Interviewer: How does an antibody grip a surface where exposed nonpolar side chains lie among charges and backbone groups that water already satisfies? That is the problem on this RidA family protein from Pseudomonadota.

The target sequence is: MIERINVGPRASQLVLVDGRIETSGIVALTPRHDIAEQTRCVLAQLEQWLAQAGASKANLTRLQIWLADMSEFAAMNEVYDAWVGDQPPVRACVGAALATPQYRIEIQAFGQL

The starting antibody Fv is: VH: QVQLVQSGAEVKKPGASVKVSCKASGYTSTLFQMHWVRQAPGQGLEWIGYIVMLSGDTYYNQKFKNRVTMTRDTSTSTAYMELSRLRSEDTAVYYCARTPDDRDNFFGPFAIWGQGTTLTVSS VL: DIQMTQSPSSLSASVGDRVTITCKASQSVSENDYHFLNWYQQKPGKAPKLLIYAASTLQSGVPSRFSGSGSGTDFTLTISPVQAEDFATYYCQQSLELPDTFGAGTKLELK

A model of the two together, with the target as the first chain:
């Protein structure tokens, strides 16, 4: 059984498949701010979507992180490391062109209830 | 189709405060920024700031930082802008305007505007 | 802050004319192939209306007689042919960095 949360015309924000959690790619709502602010925004959005699914960051198994500019990796990690806690998911972080150059980061998340 | 409906005209004396509302109707997402822009009589457009509807996070033009407060109520899809310590030069039409909400990769263009709220500040 | 300079401040035209309005930014508002430059139309007593975003992309519902071009610091709005409903004030706006800034406007008047 697939449950879909916040269904749009092209994608759902989050799906549950027998307790497995998958999100859309999440980008900042503050795209004209620096990497640290955008990372905080993306992580805050992720937590809100997880909560609507009855989950928290402790349920995360995998994060895929795309950065527009890998020179911002350390600044992103400063925010990420403060957020992640004692039960980190597996993670990949790579450079990629994002939908607009104003986006500095995009995160897609996967988890298990 | 999304529409923005603003509160009615206001007349205030110098030193007072005003709070303008902007209600979004139609499609009620919180994945957008609500911006406020003013236009003094016969003048161009001046950006005041924005609020992120989801989080309530704000960014204000430095010119207004100590006099403006933006808030929102997600349950009613309404944004508010309060301007304090009013001066005669604050006389203007105040617009709310919003960015796209479908993970549009063009945050920044003001695709939808409210009808405007006229503020008159006079003794 | 990025300053936006529009020219001319006003112009007169007849229905059927081709008009060109320019907008110059104090620093580039383009990154790679993306142009953070938008155009708005405003009629007296009305809110502005988005015409063009990303320098050249028409907003949904905007007639094809409007077109935009440019990159970096120099941008152009073209109306061809001008129609009776096009007499209005036009503003450019940069959306690359905060604060958002607008040009002073160009008033298009009937000759």
């Amino acid at each position: 059984m697939i449950e879909r949360i916040n269904v749009g015309p092209r994608a759902s924000q989050l799906v549950l498949v027998d307790g497995r959690i998958e999100t859309s790619g999440i980008v900042a709502l503050t795209p004209r701010h620096d990497i640290a602010e955008q990372t905080r925004c993306v992580l805050a959005q992720l937590e809100q979507w997880l909560a609507q699914a009855g989950a928290s960051k402790a349920n995360l198994t995998r994060l895929q992180i795309w950065l527009a500019d890998m020179s911002e990796f350390a600044a992103m990690n400063e925010v990420y490391d403060a957020w992640v806690g004692d039960q980190p998911p597996v993670r990949a972080c790579v450079g990629a062109a994002l939908a607009t150059p104003q986006y500095r980061i995009e995160i897609q998340a996967f988890g298990q209830l | 189709q999304v529409q923005l409906v603003q509160s009615g005209a206001e007349v205030k004396k110098p030193g007072a405060s005003v709070k303008v509302s902007c209600k979004a109707s139609g499609y009620t997402s919180t994945l957008f920024q609500m911006h406020w822009v003013r236009q003094a009589p016969g003048q161009g457009l001046e950006w005041i700031g924005y609020i992120v509807m989801l989080s309530g996070d704000t960014y204000y033009n430095q010119k207004f930082k100590n006099r403006v407060t933006m808030t929102r109520d997600t349950s009613t899809s309404t944004a508010y802008m309060e301007l304090s310590r009013l001066r005669s030069e604050d006389t203007a039409v105040y617009y709310c305007a919003r960015t796209p909400d479908d993970r549009d990769n063009f945050f920044g263009p003001f695709a939808i505007w409210g009808q405007g709220t006229t503020l008159t500040v006079s003794s | 802050d990025i300053q936006m300079t529009q020219s001319p401040s006003s112009l007169s035209a007849s229905v059927g004319d081709r008009v060109t309005i320019t907008c110059k930014a104090s620093q580039s508002v383009s990154e790679n192939d993306y142009h953070f430059l938008n155009w708005y139309q405003q009629k007296p007593g009305k809110a502005p209306k988005l015409l063009i975003y990303a320098a050249s992309t028409l907003q949904s519902g905007v007639p094809s007689r409007f077109s935009g071009s440019g990159s970096g610091t120099d941008f152009t709005l073209t109306i061809s042919p001008v129609q009776a409903e096009d007499f209005a004030t036009y503003y450019c706006q940069q959306s690359l960095e905060l604060p958002d800034t607008f040009g002073a406007g160009t008033k298009l008047e009937l000759k």

Designer: It must cover the nonpolar parts while replacing the hydrogen bonds of the water it displaces. Every structure and effect here comes from computation, not measurement. HC and LC mark the antibody's heavy and light chains, and residues without those labels are the target's. Numbering is sequential along each chain.

Interviewer: What comes of HC Q33->Y in CDR-H1 with LC F36->L in CDR-L1?

Designer: The predicted effect is strongly negative. In the starting design, HC Q33 hydrogen-bonds to the backbone of target L29, and LC F36 rests against Q102. The variant cannot be placed reliably, so its contacts are unknown.

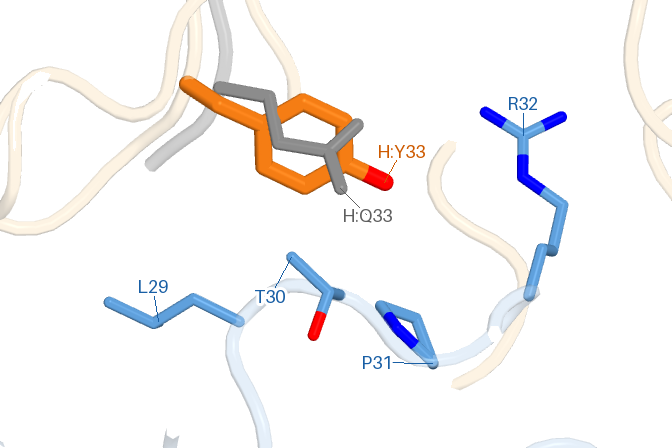
HC Q33->Y is overlaid on the earlier pose near target L29 to R32, with the old side chain gray, the new orange and the target blue. Only one of the repeated predictions is pictured each time, with dashes for its possible hydrogen bonds; the text follows the consensus of the predictions, so the two can differ.

Interviewer: And HC R103->P in CDR-H3 with LC E31->R in CDR-L1?

Designer: The prediction is essentially unchanged, so the start remains the working design. Proline gives up arginine's hydrogen bonds to target Q13 and the G25 backbone, but its own backbone bonds to target Y103, perhaps compensating. LC R31 still touches P101, although it lies near the like charge of target R104.

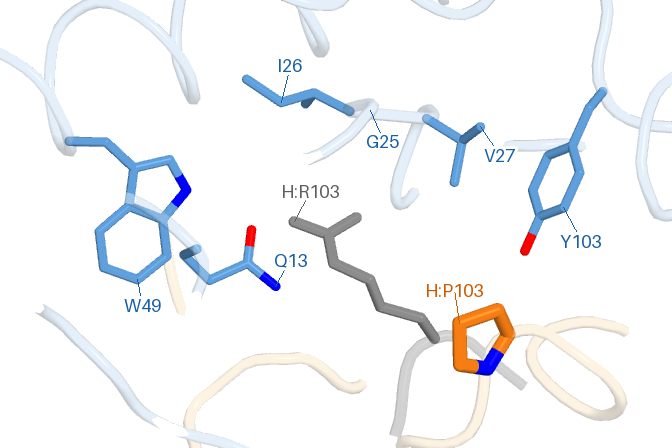
HC R103->P is shown with target Q13, G25 and Y103.

Interviewer: What about HC D102->Y in CDR-H3 with LC S95->D in CDR-L3?

Designer: This variant comes out far ahead in the prediction and becomes the working design. HC D102 has no steady partner, whereas tyrosine lies against target I26, V27 and L29 and hydrogen-bonds to Q13 and Q45. A ring with a polar tip plausibly suits that mixed patch. LC D95 adds a backbone bond to Q102, and neighbouring CDR-H3 residues gain contacts, so neither edit takes sole credit.

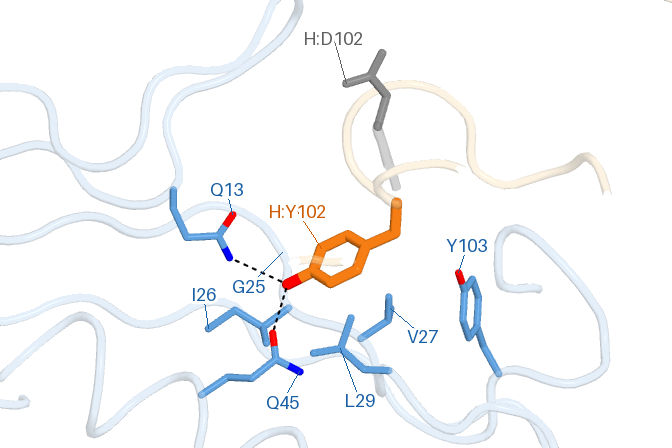
HC D102->Y appears in an overlay with target Q13, I26, V27, L29 and Q45.

Interviewer: How do HC D104->E and HC F106->P fare, both in CDR-H3?

Designer: Their predicted effect is positive, and both are kept. HC E104 stays against target P9, though a backbone bond to R10 goes. Proline retains phenylalanine's contacts with A99 and Y103, adding T100 and a backbone hydrogen bond to Y103. Its rigid ring may hold the loop in a fitting shape.

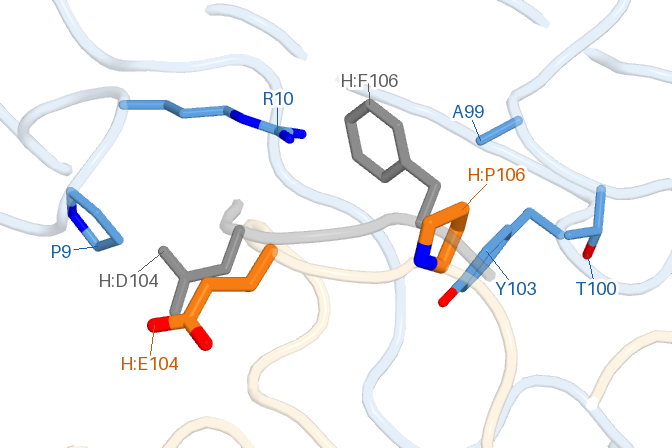
HC F106->P and HC D104->E are drawn with target P9, R10, A99, T100 and Y103.

Interviewer: What happens with HC Q33->W and, in CDR-H3, HC F107->L?

Designer: That is expected to be a much weaker binder, and it is dropped. Tryptophan touches target L29 and P31 but lacks glutamine's bond to the L29 backbone, possibly leaving a covered polar group unsatisfied. HC L107 still meets T100, with a smaller side chain.

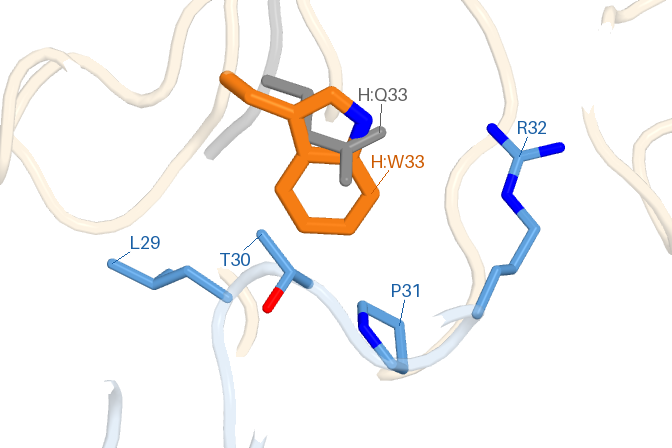
HC Q33->W is shown beside target L29 and P31.

Interviewer: And HC P106->Q with LC Y34->F in CDR-L1?

Designer: The pair falls behind in the prediction and is set aside. Glutamine keeps none of proline's contacts with target A99, T100 and Y103, a plausible cause. LC F34 also slips off T100 while holding P101, and this trial cannot separate the two.

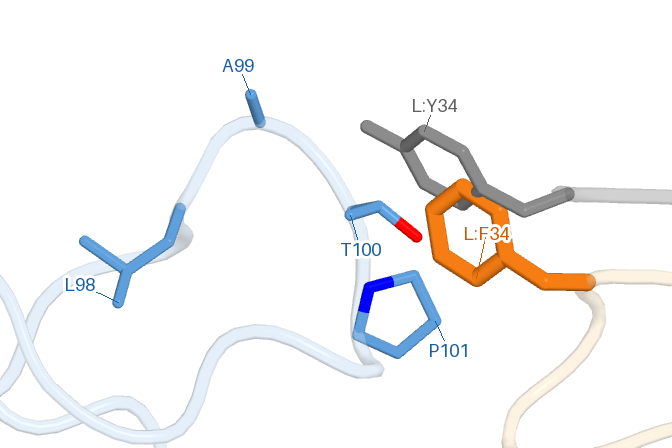
LC Y34->F is drawn with target A99, T100 and P101.

Interviewer: What of LC F36->T with LC L98->W in CDR-L3?

Designer: The predicted effect is negative, so neither stays. Threonine seems too short to reach target P101 and Q102 as phenylalanine does. Tryptophan adds H33 to leucine's contact with R32, but HC Y50 loses its hydrogen bond to that histidine.

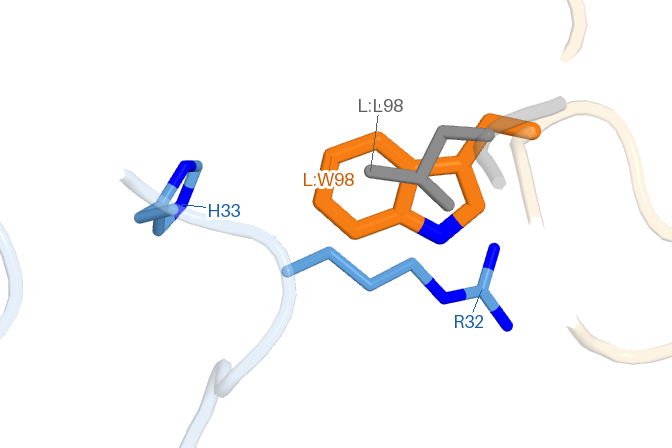
LC L98->W appears beside target R32 and H33.

Interviewer: How about HC L31->K in CDR-H1 with HC F107->N?

Designer: It comes out far behind the working design in the prediction. Lysine keeps leucine's contacts with target L29 and W49 but loses Q13, as does HC Y102's hydrogen bond. Asparagine only grazes T100. Both edits replace nonpolar packing groups with ones that are probably costly to pull out of water.

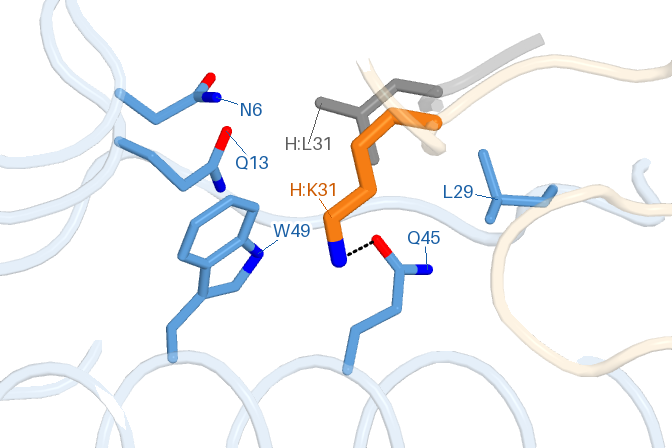
HC L31->K is shown among target Q13, L29 and W49.

Interviewer: What follows from HC S55->L in CDR-H2 with LC Y34->F?

Designer: This is expected to be a stronger binder, and both edits enter the working design. Serine has no lasting contact, while leucine reaches C41, A44 and Q48 on a target helix. HC D57 also gains a salt bridge to R40. LC F34 covers T100 and P101 just as tyrosine does, so the helix packing is the likelier cause, though it is not isolated.

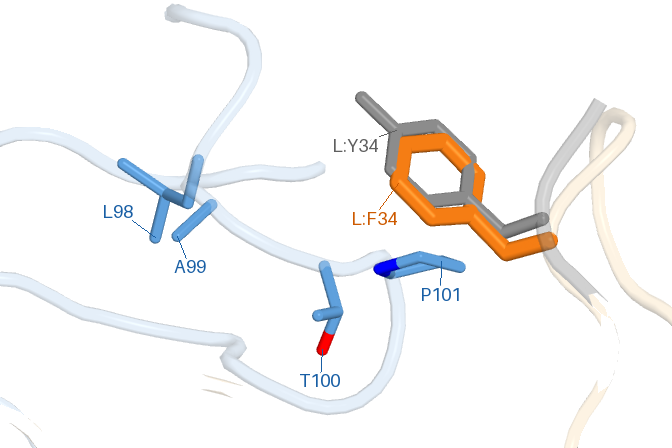
LC Y34->F is seen alongside target T100 and P101.

Interviewer: And HC E104->D with LC L96->Y in CDR-L3?

Designer: The predicted effect is neutral, and neither is adopted. The shorter aspartate merely brushes target P9 and R10. LC position 96 bonds to Q102 through its backbone, which either residue can supply.

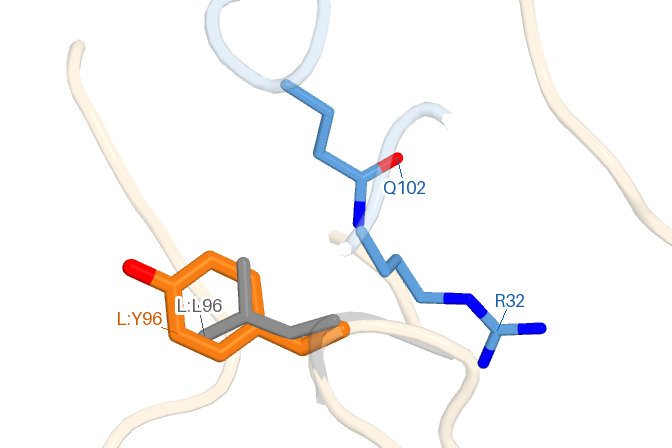
LC L96->Y is drawn with target R32 and Q102.

Interviewer: What does HC Y27->V in CDR-H1 do alongside LC E31->M?

Designer: The variant comes out about level in the prediction, so the working design stands. Valine loses only a glancing contact with target V7. Methionine lies against P101 as glutamate does, suggesting that charge matters little there.

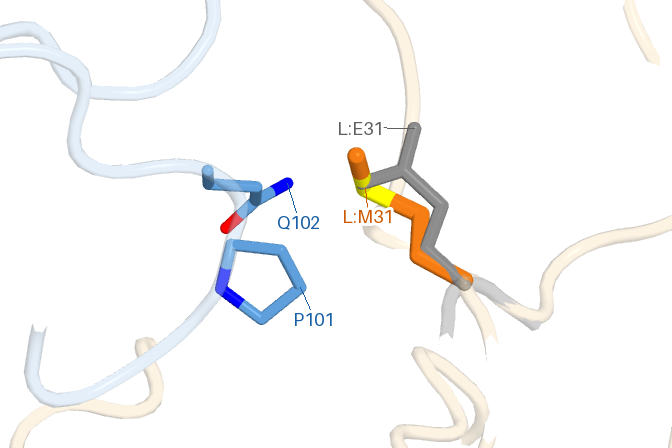
LC E31->M appears with target P101 and Q102.

Interviewer: How does HC Y50->Q in CDR-H2 fare with HC P106->S?

Designer: A much weaker binder is expected, and both are discarded. Glutamine loses tyrosine's hydrogen bond to target H33, and HC Y59 leaves that histidine too. Serine gives up proline's packing on A99 and T100 and its bond to Y103, so separate parts of the interface suffer together.

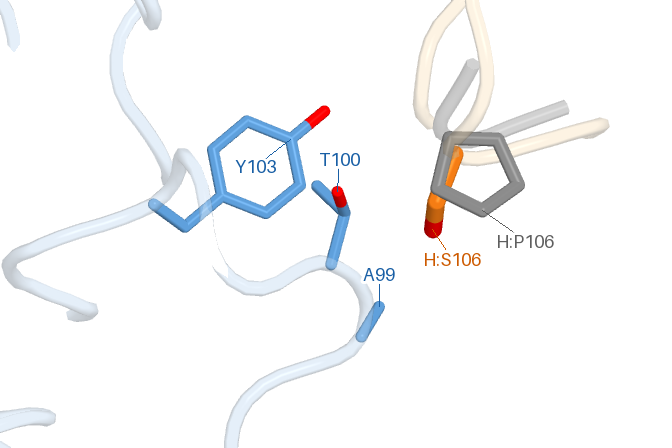
HC P106->S is shown with target A99, T100 and Y103.

Interviewer: What about HC L54->N in CDR-H2 with LC F34->G?

Designer: They come out behind in the prediction and are not kept. Asparagine holds target L29 and hydrogen-bonds to Q48, but loses leucine's packing on Q45 and W49. Glycine has no side chain to cover T100 and P101. The new bond apparently cannot repay those losses.

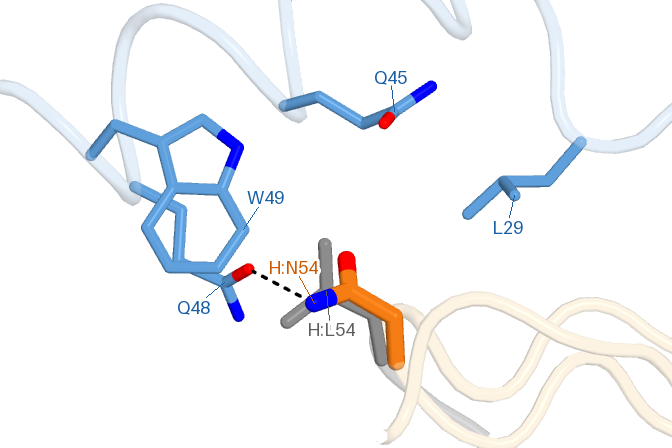
HC L54->N is drawn among target L29, Q45, Q48 and W49.

Interviewer: And HC P106->Y with LC D100->E in CDR-L3?

Designer: The predicted effect is large and negative, leaving the working design unchanged. Tyrosine keeps only target T100 among proline's partners. Glutamate preserves the salt bridge to R32, but elsewhere HC D57 loses its bridge to R40 and LC D95 its backbone bond to Q102. The larger side chains may shift the overall fit.

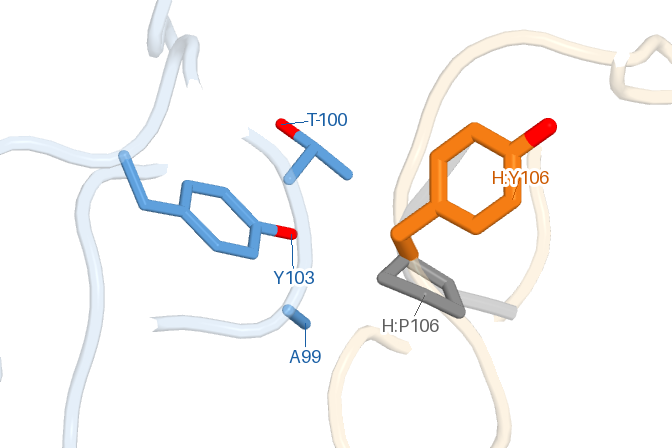
HC P106->Y appears beside target A99, T100 and Y103.

Interviewer: Which design ranks highest overall?

Designer: The one carrying HC S55->L, HC D102->Y, HC D104->E, HC F106->P, LC Y34->F and LC S95->D. Its interface is modelled with confidence, and it is expected to be a much stronger binder than the start.

Its sequence is: VH: QVQLVQSGAEVKKPGASVKVSCKASGYTSTLFQMHWVRQAPGQGLEWIGYIVMLLGDTYYNQKFKNRVTMTRDTSTSTAYMELSRLRSEDTAVYYCARTPDYRENPFGPFAIWGQGTTLTVSS VL: DIQMTQSPSSLSASVGDRVTITCKASQSVSENDFHFLNWYQQKPGKAPKLLIYAASTLQSGVPSRFSGSGSGTDFTLTISPVQAEDFATYYCQQDLELPDTFGAGTKLELK

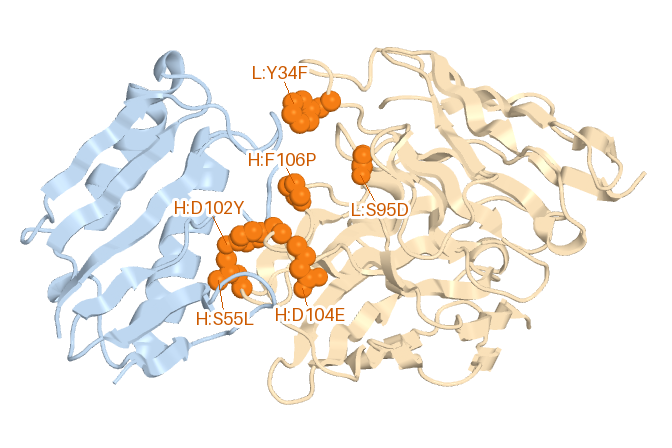
The whole complex shows the target in pale blue, the binder in pale orange and side chains differing from the start as orange spheres.

Interviewer: So what does this target want from a binder?

Designer: The edits come in pairs, so single-position preferences are inferences. The predictions favor tyrosine at HC 102, covering target V27 and L29 while bonding to Q13 and Q45. Around it they favor leucines at HC 31, 54 and 55, spread over L29 and the helix from C41 to W49. Along A99 to Y103, they favor proline at HC 106 and aromatic rings at HC 107, LC 34 and LC 36.

The favored polar partners are HC Q33 for the L29 backbone, HC Y50 for H33, and aspartates at HC 57 and LC 100 for R40 and R32. HC 27, HC 104, LC 31 and LC 96 look tolerant, as does HC 103 in the starting design. The predictions disfavor bulky rings at HC 33, replacing the HC 106 proline, and trading nonpolar packing for small, polar or charged side chains.